# Side-chain replacements in a nanobody against a DnaA N-terminal domain

The target is a DnaA N-terminal domain-containing protein from Bacteroidota, and the sequence used may represent a single domain. The site combines helices bearing aromatic, aliphatic and charged side chains with neighboring strands.

Target sequence: MTALTVWNNCLSFVKDNIQLQAYKTWFEPIIPIKLQDNILSVQVPSKFFYEWLEEHYVKLLKVALTKELGKDAKLVYIIKMENNYGK

Starting nanobody (VHH, 124 residues): QVQLVESGGGLVQAGDSLRLACAASGIVSSILSMGWFRQAPGKEREYIARIGVVRGSTYYADSVKGRYTISRDNAKNTAYLQMNSLKPEDTANYYCAAKAPGTSRLDPEDFAYWGQGTQVTVSS

Backbone model:
Amino acid sequence: MTALTVWNNCLSFVKDNIQLQAYKTWFEPIIPIKLQDNILSVQVPSKFFYEWLEEHYVKLLKVALTKELGKDAKLVYIIKMENNYGK
Amino acid sequence: QVQLVESGGGLVQAGDSLRLACAASGIVSSILSMGWFRQAPGKEREYIARIGVVRGSTYYADSVKGRYTISRDNAKNTAYLQMNSLKPEDTANYYCAAKAPGTSRLDPEDFAYWGQGTQVTVSS
């Protein structure tokens, strides 16, 4: 099972459980990167996305990923690097 | 490497207020949110509050909601916990924690960095 396959299955569940505008804003920009064991890594566009997802969608994502990867599922966010701005 | 140092603990009377501070140093640009836990003797550690560093979004446990306020000074990389109307059951060791990339987001209590704790004792 690949990161893309797992993430697309999770997105199908998410899409059925939130409004379309929210799905397009917060989930469509997320890019699956890697799946190793039960740890799915996805890239989010910024710390803003991270903070919003943590505030509003952790429970929803936990349900979706537990169905795909089991009770030990983990989700790790990779923040997109802003090469032009530096850190 | 982020280091967290708590301060502001002490002995107070029931009904008093107390303000805890958590100063972050090191690679502070990696911090995504800062939070507070507490642990009373013989009890499990309790996740009580969190603040995000971008929007200032907050979380509070039901046990402290309405009495505790978390805030952050971005220039000082310091989170504060204002604790009002303190009760003897608030007696605990209070720990500051910080989230960073690489921790699991499916567990809201999964924090990457931890302070050593500061004791708060509320006498009746």

All structures and outcomes here are computed, with each verdict coming from a prediction and none from an assay. Numbering is sequential along each chain and follows no antibody scheme.

In the starting model, the binder's CDR1 lies against target Lys47 and Tyr50, CDR2 gathers around target Glu51, and CDR3 reaches target Ile79 and a patch around Leu75. Binder Arg50 and Lys99 form salt bridges with target Glu54. Each variant is built on, and compared with, the best design so far, called the reference. Every replacement is in the binder.

## Ser104→Gly

Ser104→Gly in CDR3 leaves predicted binding unchanged. The serine only grazes target Leu75, so removing its side chain probably costs little, although the variant cannot be placed with confidence. The starting design remains the reference.

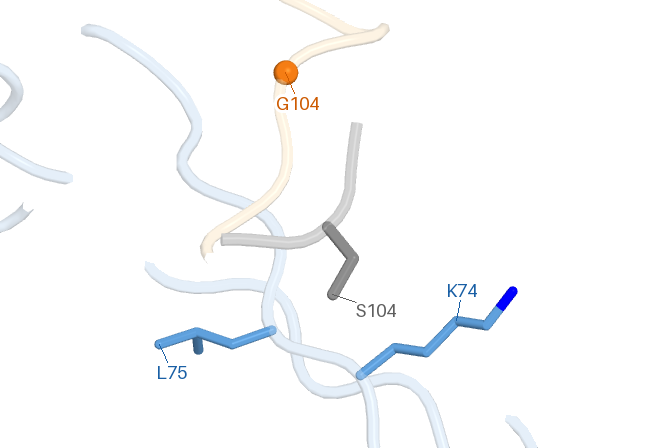
Ser104→Gly is laid onto the earlier pose near target Lys74 and Leu75, with the old side chain gray, the new one orange and target residues blue, as in all close-ups. Throughout, dashed lines are the polar contacts of just the one model drawn; a bond that most other predictions lack is treated as absent in the text.

## Gly52→Gln

With Gly52→Gln in CDR2, the design ranks about level with the reference. Glycine has only marginal contact with target Glu51, whereas glutamine packs against it and hydrogen-bonds to target Glu54. Binder Val54 also gains packing on Glu51, and binder Ser57 a hydrogen bond to target Glu55. However, binder Gly56 and Ser57 lose their hydrogen bonds to Glu51. The gains and losses appear to cancel, and glycine stays.

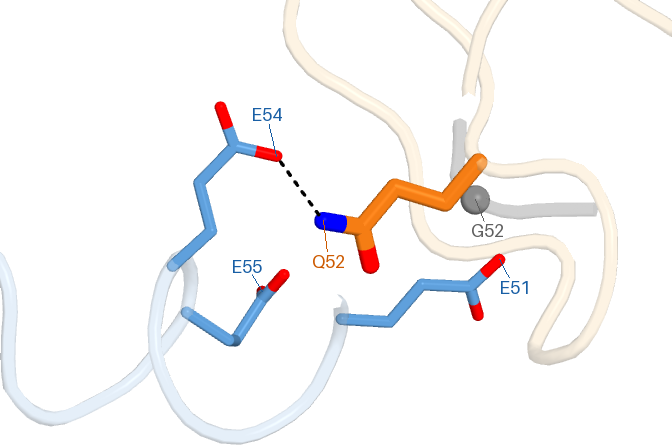
Gly52→Gln is shown with target Glu51, Glu54 and Glu55.

## Ser33→Arg

Ser33→Arg in CDR1 is disfavored by the calculation and is dropped. The serine sits at the edge of contact with target Glu54. Arginine could in principle pair with that carboxylate, but no reliable pose emerges. One possibility is that a long cation fits poorly where binder Arg50 and Lys99 already converge.

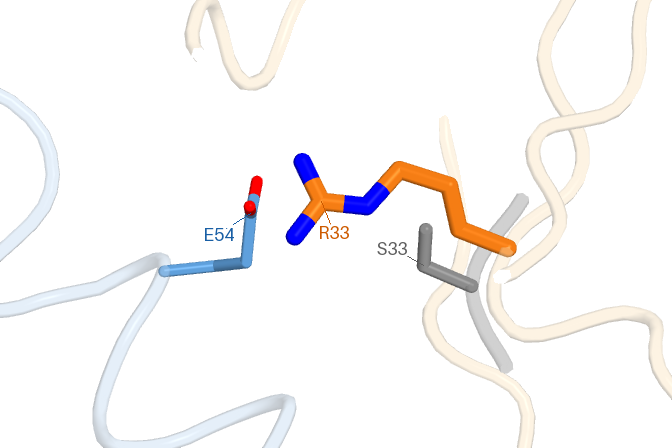
Ser33→Arg is shown beside target Glu54.

## Leu106→Val

Predicted affinity holds steady with Leu106→Val in CDR3. Leucine packs on target Leu61, Lys62, Leu65 and Leu75, a largely hydrophobic patch. The shorter valine merely brushes target Leu75 and Tyr77, and binder Ser57 stops packing on target Glu51. The contacts do not explain why these losses are tolerated. Leucine is retained.

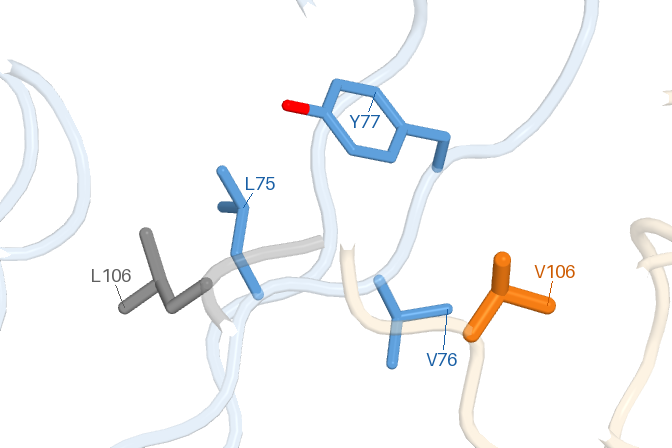
Leu106→Val is shown with target Leu75, Val76 and Tyr77, with the old binder laid onto the new pose.

## Gly52→Arg

Gly52→Arg makes no appreciable difference to the modelled interaction and is not adopted. The CDR2 glycine lies just within reach of target Glu51, in an acidic area that might suit a cation. The variant's placement is uncertain, so no new salt bridge can be claimed.

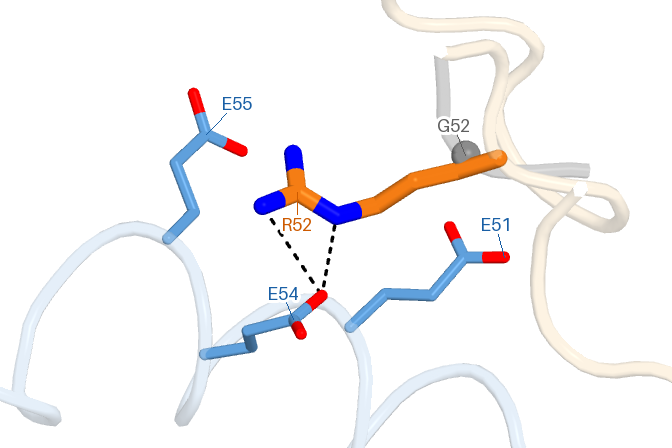
Gly52→Arg is shown with target Glu51, Glu54 and Glu55.

## Gly102→Pro

The calculation is indifferent to Gly102→Pro in CDR3, and the reference stands. Glycine skims target Val76 and Tyr77. Proline restricts the backbone far more, so the result suggests that glycine's flexibility is dispensable here, though the pose is too uncertain to confirm this.

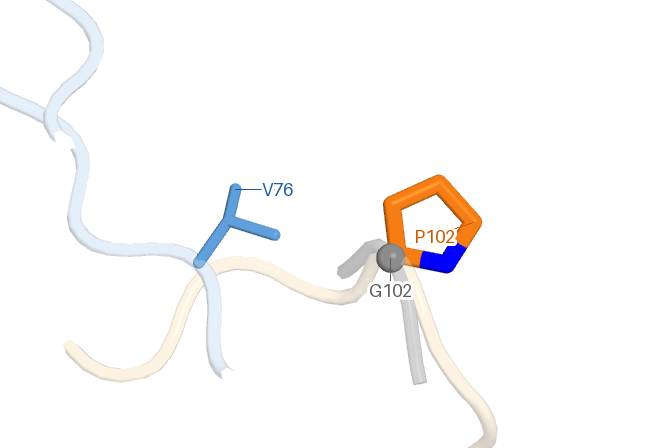
Gly102→Pro is shown near target Val76.

## Pro101→Leu and Leu106→Lys

Together, Pro101→Leu and Leu106→Lys in CDR3 lower predicted affinity. In the reference, the proline packs on target Ile79 and the leucine on the patch around target Leu61 and Leu75. The variant has no dependable pose. Losing the proline may loosen the loop, while lysine would bring charge to a hydrophobic surface beside target Lys62. Either could be responsible, and neither is kept.

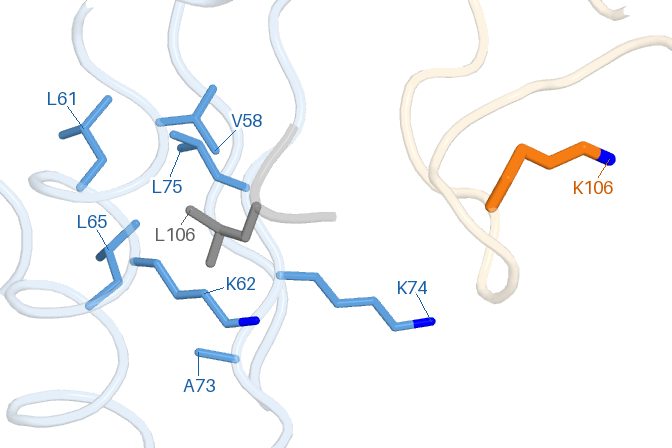
Leu106→Lys is laid onto the earlier pose among target Leu61, Lys62, Leu65 and Leu75.

## Gly52→Ile and Leu106→Arg

The variant combining Gly52→Ile in CDR2 with Leu106→Arg in CDR3 ranks lower and is discarded. The model cannot settle on its position. Because position 52 tolerates both glutamine and arginine, suspicion falls on the charge replacing leucine at the target's Leu61, Leu65 and Leu75 patch. A branched, nonpolar isoleucine beside target Glu51 could also be unfavorable, and the effects are not separated.

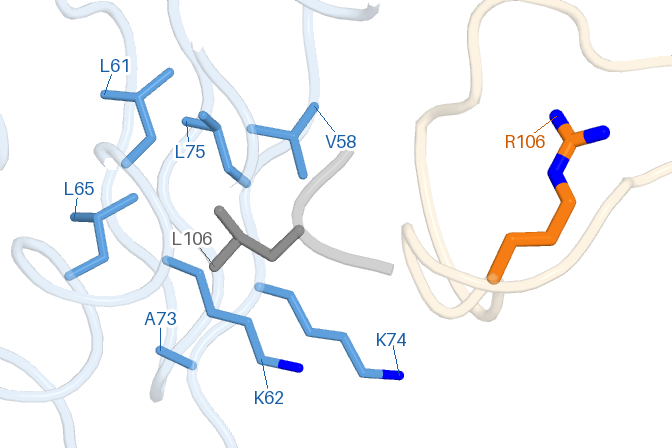
Leu106→Arg is laid onto the earlier pose among target Leu61, Lys62, Leu65 and Leu75.

## Arg105→Lys

After Arg105→Lys in CDR3, predicted binding is much the same. Arginine makes only glancing contact with target Glu54 and Leu75, and the lysine's contacts cannot be assigned reliably. Exchanging one long cation for another plausibly changes little, and the reference is unaltered.

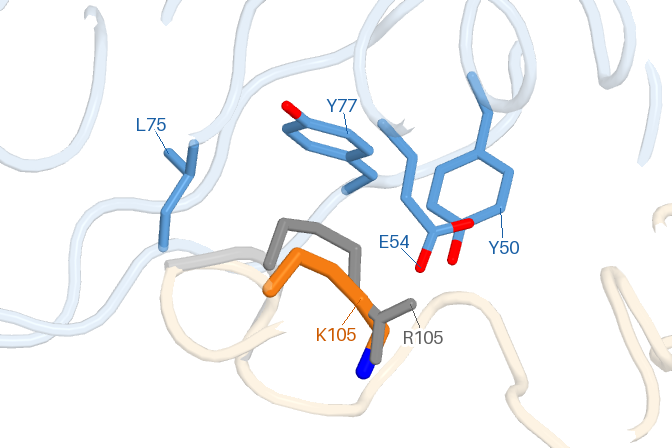
Arg105→Lys is shown with target Tyr50, Glu54, Leu75 and Tyr77.

## Ser57→Asp

The modelled interaction gets weaker with Ser57→Asp in CDR2. Serine hydrogen-bonds to target Glu51 through both backbone and side chain, and packs on Glu51 and target Glu55. Aspartate would replace a hydroxyl donor with a negative charge beside these carboxylates. Repulsion is a likely cause, although no trustworthy pose is available. Serine stays.

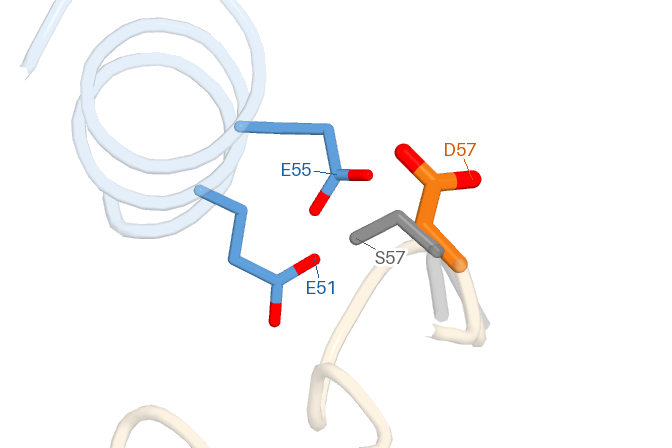
Ser57→Asp is shown with target Glu51 and Glu55.

## Arg55→Lys and Gly102→Arg

Pairing Arg55→Lys in CDR2 with Gly102→Arg in CDR3 reduces predicted binding. Binder Arg55 packs on target Phe48, Glu51 and Trp52, and its backbone hydrogen-bonds to Glu51. Lysine keeps the charge but lacks the flat guanidinium group that suits aromatic neighbors. The new arginine adds bulk where glycine barely meets target Val76 and Tyr77. With the pose unresolved and the replacements made together, the cause remains open, and both are set aside.

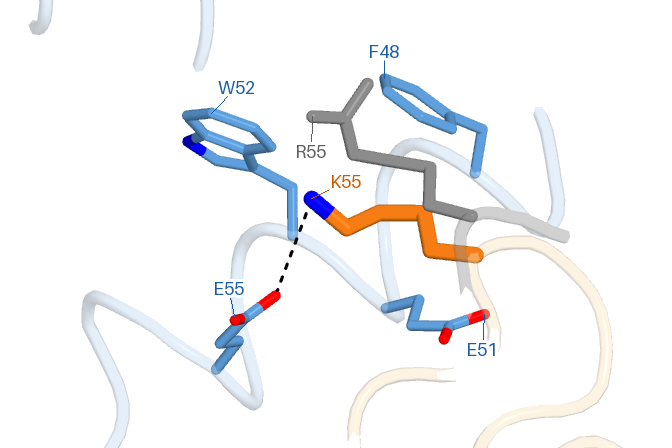
Arg55→Lys is shown with target Phe48, Glu51, Trp52 and Glu55.

## Leu106→Phe

Leu106→Phe in CDR3 ranks alongside the reference. Phenylalanine preserves the packing on target Leu61, Lys62, Leu65 and Leu75 and extends it to target Ala73 and Lys74. Taken with the valine result, this suggests that the patch accepts hydrophobic side chains of various sizes without rewarding extra bulk. Leucine remains.

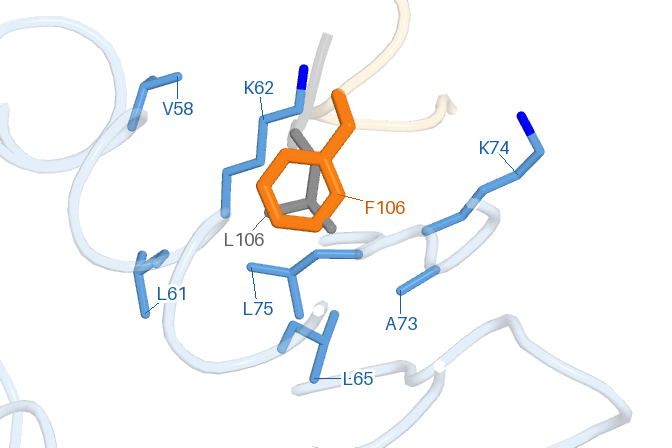
Leu106→Phe is shown with target Leu61, Lys62, Leu65, Ala73, Lys74 and Leu75.

## Gly56→Pro

Predicted affinity is lower for Gly56→Pro in CDR2, which is not carried forward. The glycine backbone hydrogen-bonds to target Glu51. Proline has no amide hydrogen to donate and may also distort the turn around that carboxylate. This explanation is an inference, since the variant's pose is undetermined.

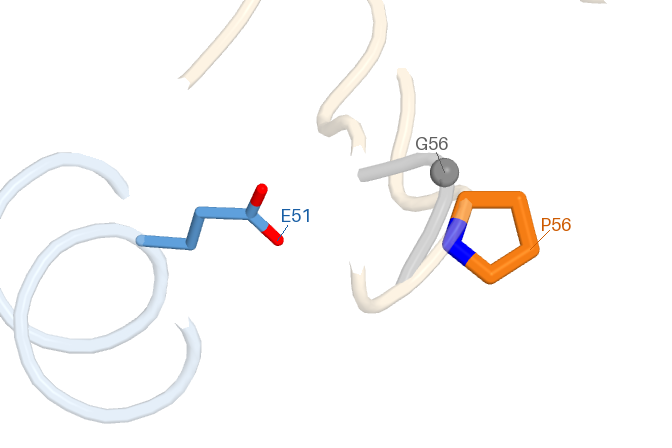
Gly56→Pro is shown beside target Glu51.

## Arg105→Val

Arg105→Val in CDR3 is strongly favored by the calculation and becomes the reference. Whereas arginine scarcely contacts target Glu54 and Leu75, valine packs on target Tyr50, Leu75 and Tyr77 and forms a backbone-to-backbone hydrogen bond with Leu75.

Valine is compact, hydrophobic and well suited to an extended backbone, so it probably lets the loop settle against the target strand in a way that arginine and lysine do not. The large predicted gain comes despite the loss of the salt bridge between binder Lys99 and target Glu54.

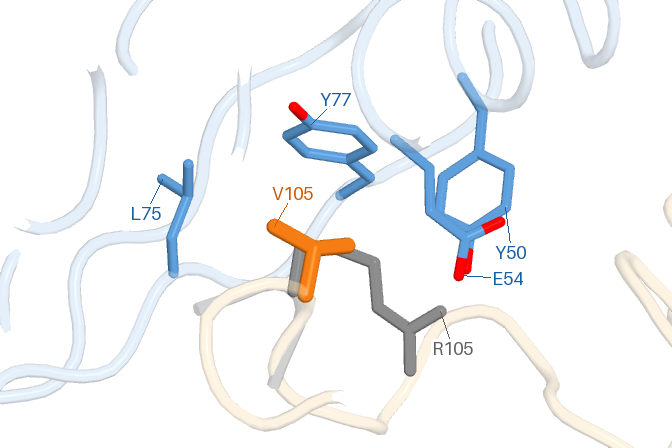
Arg105→Val is shown with target Tyr50, Glu54, Leu75 and Tyr77.

## Ser104→Asn

Predicted binding is improved by Ser104→Asn in CDR3, which joins Val105 in the new reference. With Val105 present, the serine already packs on target Lys74 and hydrogen-bonds to the backbone of target Leu75. Asparagine does the same, so the contacts alone do not account for the gain. Its amide may meet the strand edge with better geometry.

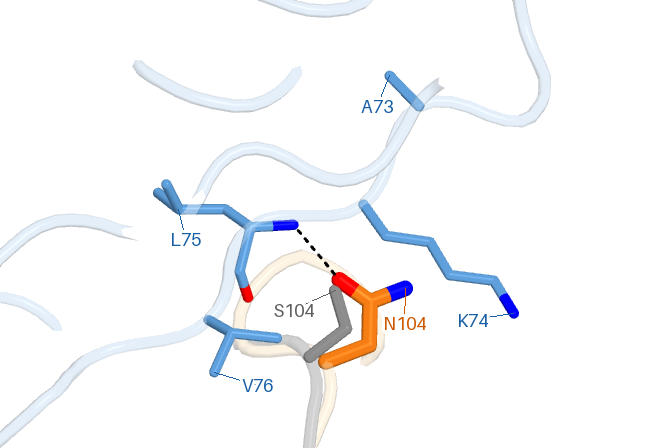
Ser104→Asn is shown with target Ala73, Lys74, Leu75 and Val76.

## Gly102→Asn

Gly102→Asn in CDR3 has a neutral effect on predicted affinity. Glycine lightly touches target Val76 and Tyr77, and asparagine is similarly peripheral, brushing only Val76. The added amide appears to find no partner on the target, and glycine is kept.

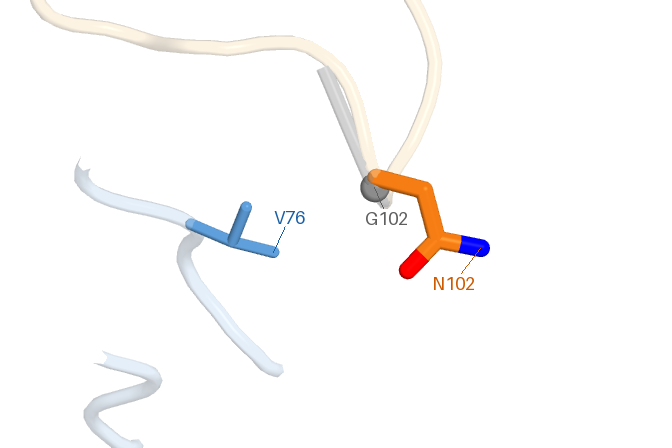
Gly102→Asn is shown near target Val76.

## Ile31→Val

With Ile31→Val in CDR1, the modelled interaction is essentially unchanged. The isoleucine backbone hydrogen-bonds to target Lys47, while valine makes only faint contact with that residue. The bond therefore seems to contribute little by itself. Isoleucine stays in the reference.

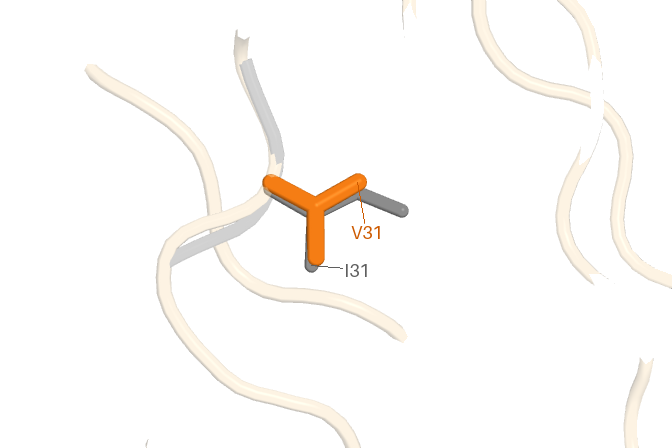
Ile31→Val is shown with no target residue close enough to be drawn.

## Leu32→Ile and Val53→Thr

The modelled interaction gets stronger with Leu32→Ile in CDR1 and Val53→Thr in CDR2, and both are adopted. Binder Leu32 packs on target Lys47, Tyr50 and Ile79, and isoleucine keeps the Lys47 and Tyr50 contacts. Threonine, similar in shape to valine but more polar, preserves the backbone hydrogen bond to target Glu51.

Elsewhere, binder Lys99 regains its salt bridge with target Glu54, and binder Pro101 again packs on target Ile79. The benefit may come from a small resettling of the loops, but it cannot be assigned to either replacement alone.

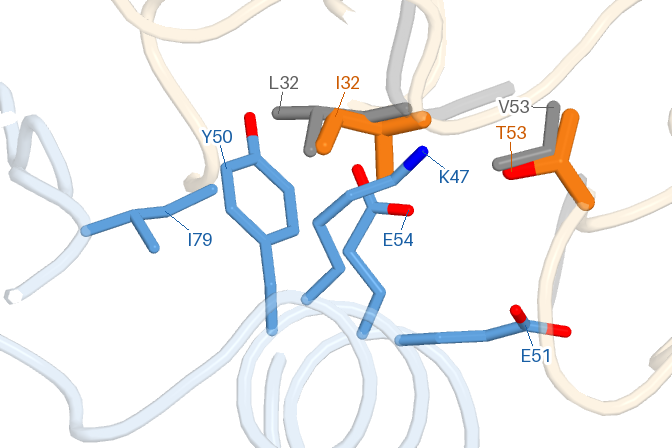
Leu32→Ile and Val53→Thr are shown with target Lys47, Tyr50, Glu51, Glu54 and Ile79.

## The resulting design

The best design carries Leu32→Ile, Val53→Thr, Ser104→Asn and Arg105→Val. Its predicted affinity is far higher than that of the starting nanobody, and its interface is modelled with confidence.

Final sequence: QVQLVESGGGLVQAGDSLRLACAASGIVSSIISMGWFRQAPGKEREYIARIGTVRGSTYYADSVKGRYTISRDNAKNTAYLQMNSLKPEDTANYYCAAKAPGTNVLDPEDFAYWGQGTQVTVSS

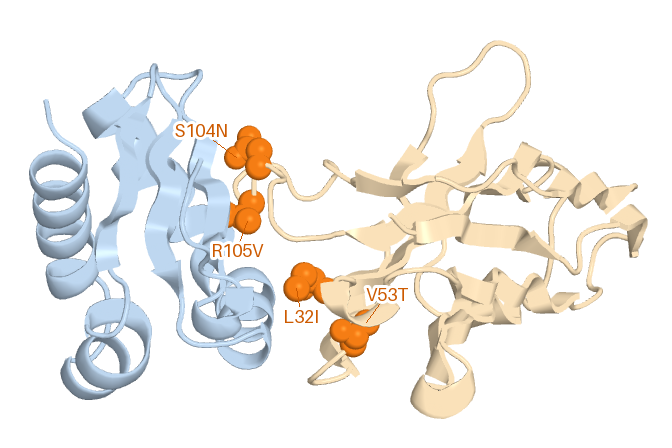
The whole final complex is shown with the target pale blue, the binder pale orange and the side chains that differ from the start as orange spheres.

## What the predictions favor at this site

Along the target strand, the predictions favor a compact hydrophobic side chain at binder position 105, where valine packs on target Tyr50, Leu75 and Tyr77 and pairs with the Leu75 backbone. Asparagine at binder position 104 also hydrogen-bonds to that backbone. Binder position 106 suits a hydrophobic residue against target Leu61, Lys62 and Leu65, with some latitude in size.

On the helical side, the modelled interface centers on target Glu51, held by backbone hydrogen bonds from binder residues 53 to 57 and by the Ser57 hydroxyl. Binder Arg55 lies against target Phe48 and Trp52 and forms a salt bridge with target Glu55, while binder Lys99 pairs with target Glu54. Nonpolar binder residues Ile32, Val54 and Pro101 cover target Lys47, Tyr50, Phe48 and Ile79.

The calculation disfavors arginine at binder position 33, proline at 56 and aspartate at 57, and prefers valine to a long cation at 105. Positive charge at 106 and replacement of Arg55 or Pro101 also merit caution, although that evidence comes only from paired replacements. The single replacements tried at binder positions 31, 52 and 102 bring no predicted gain.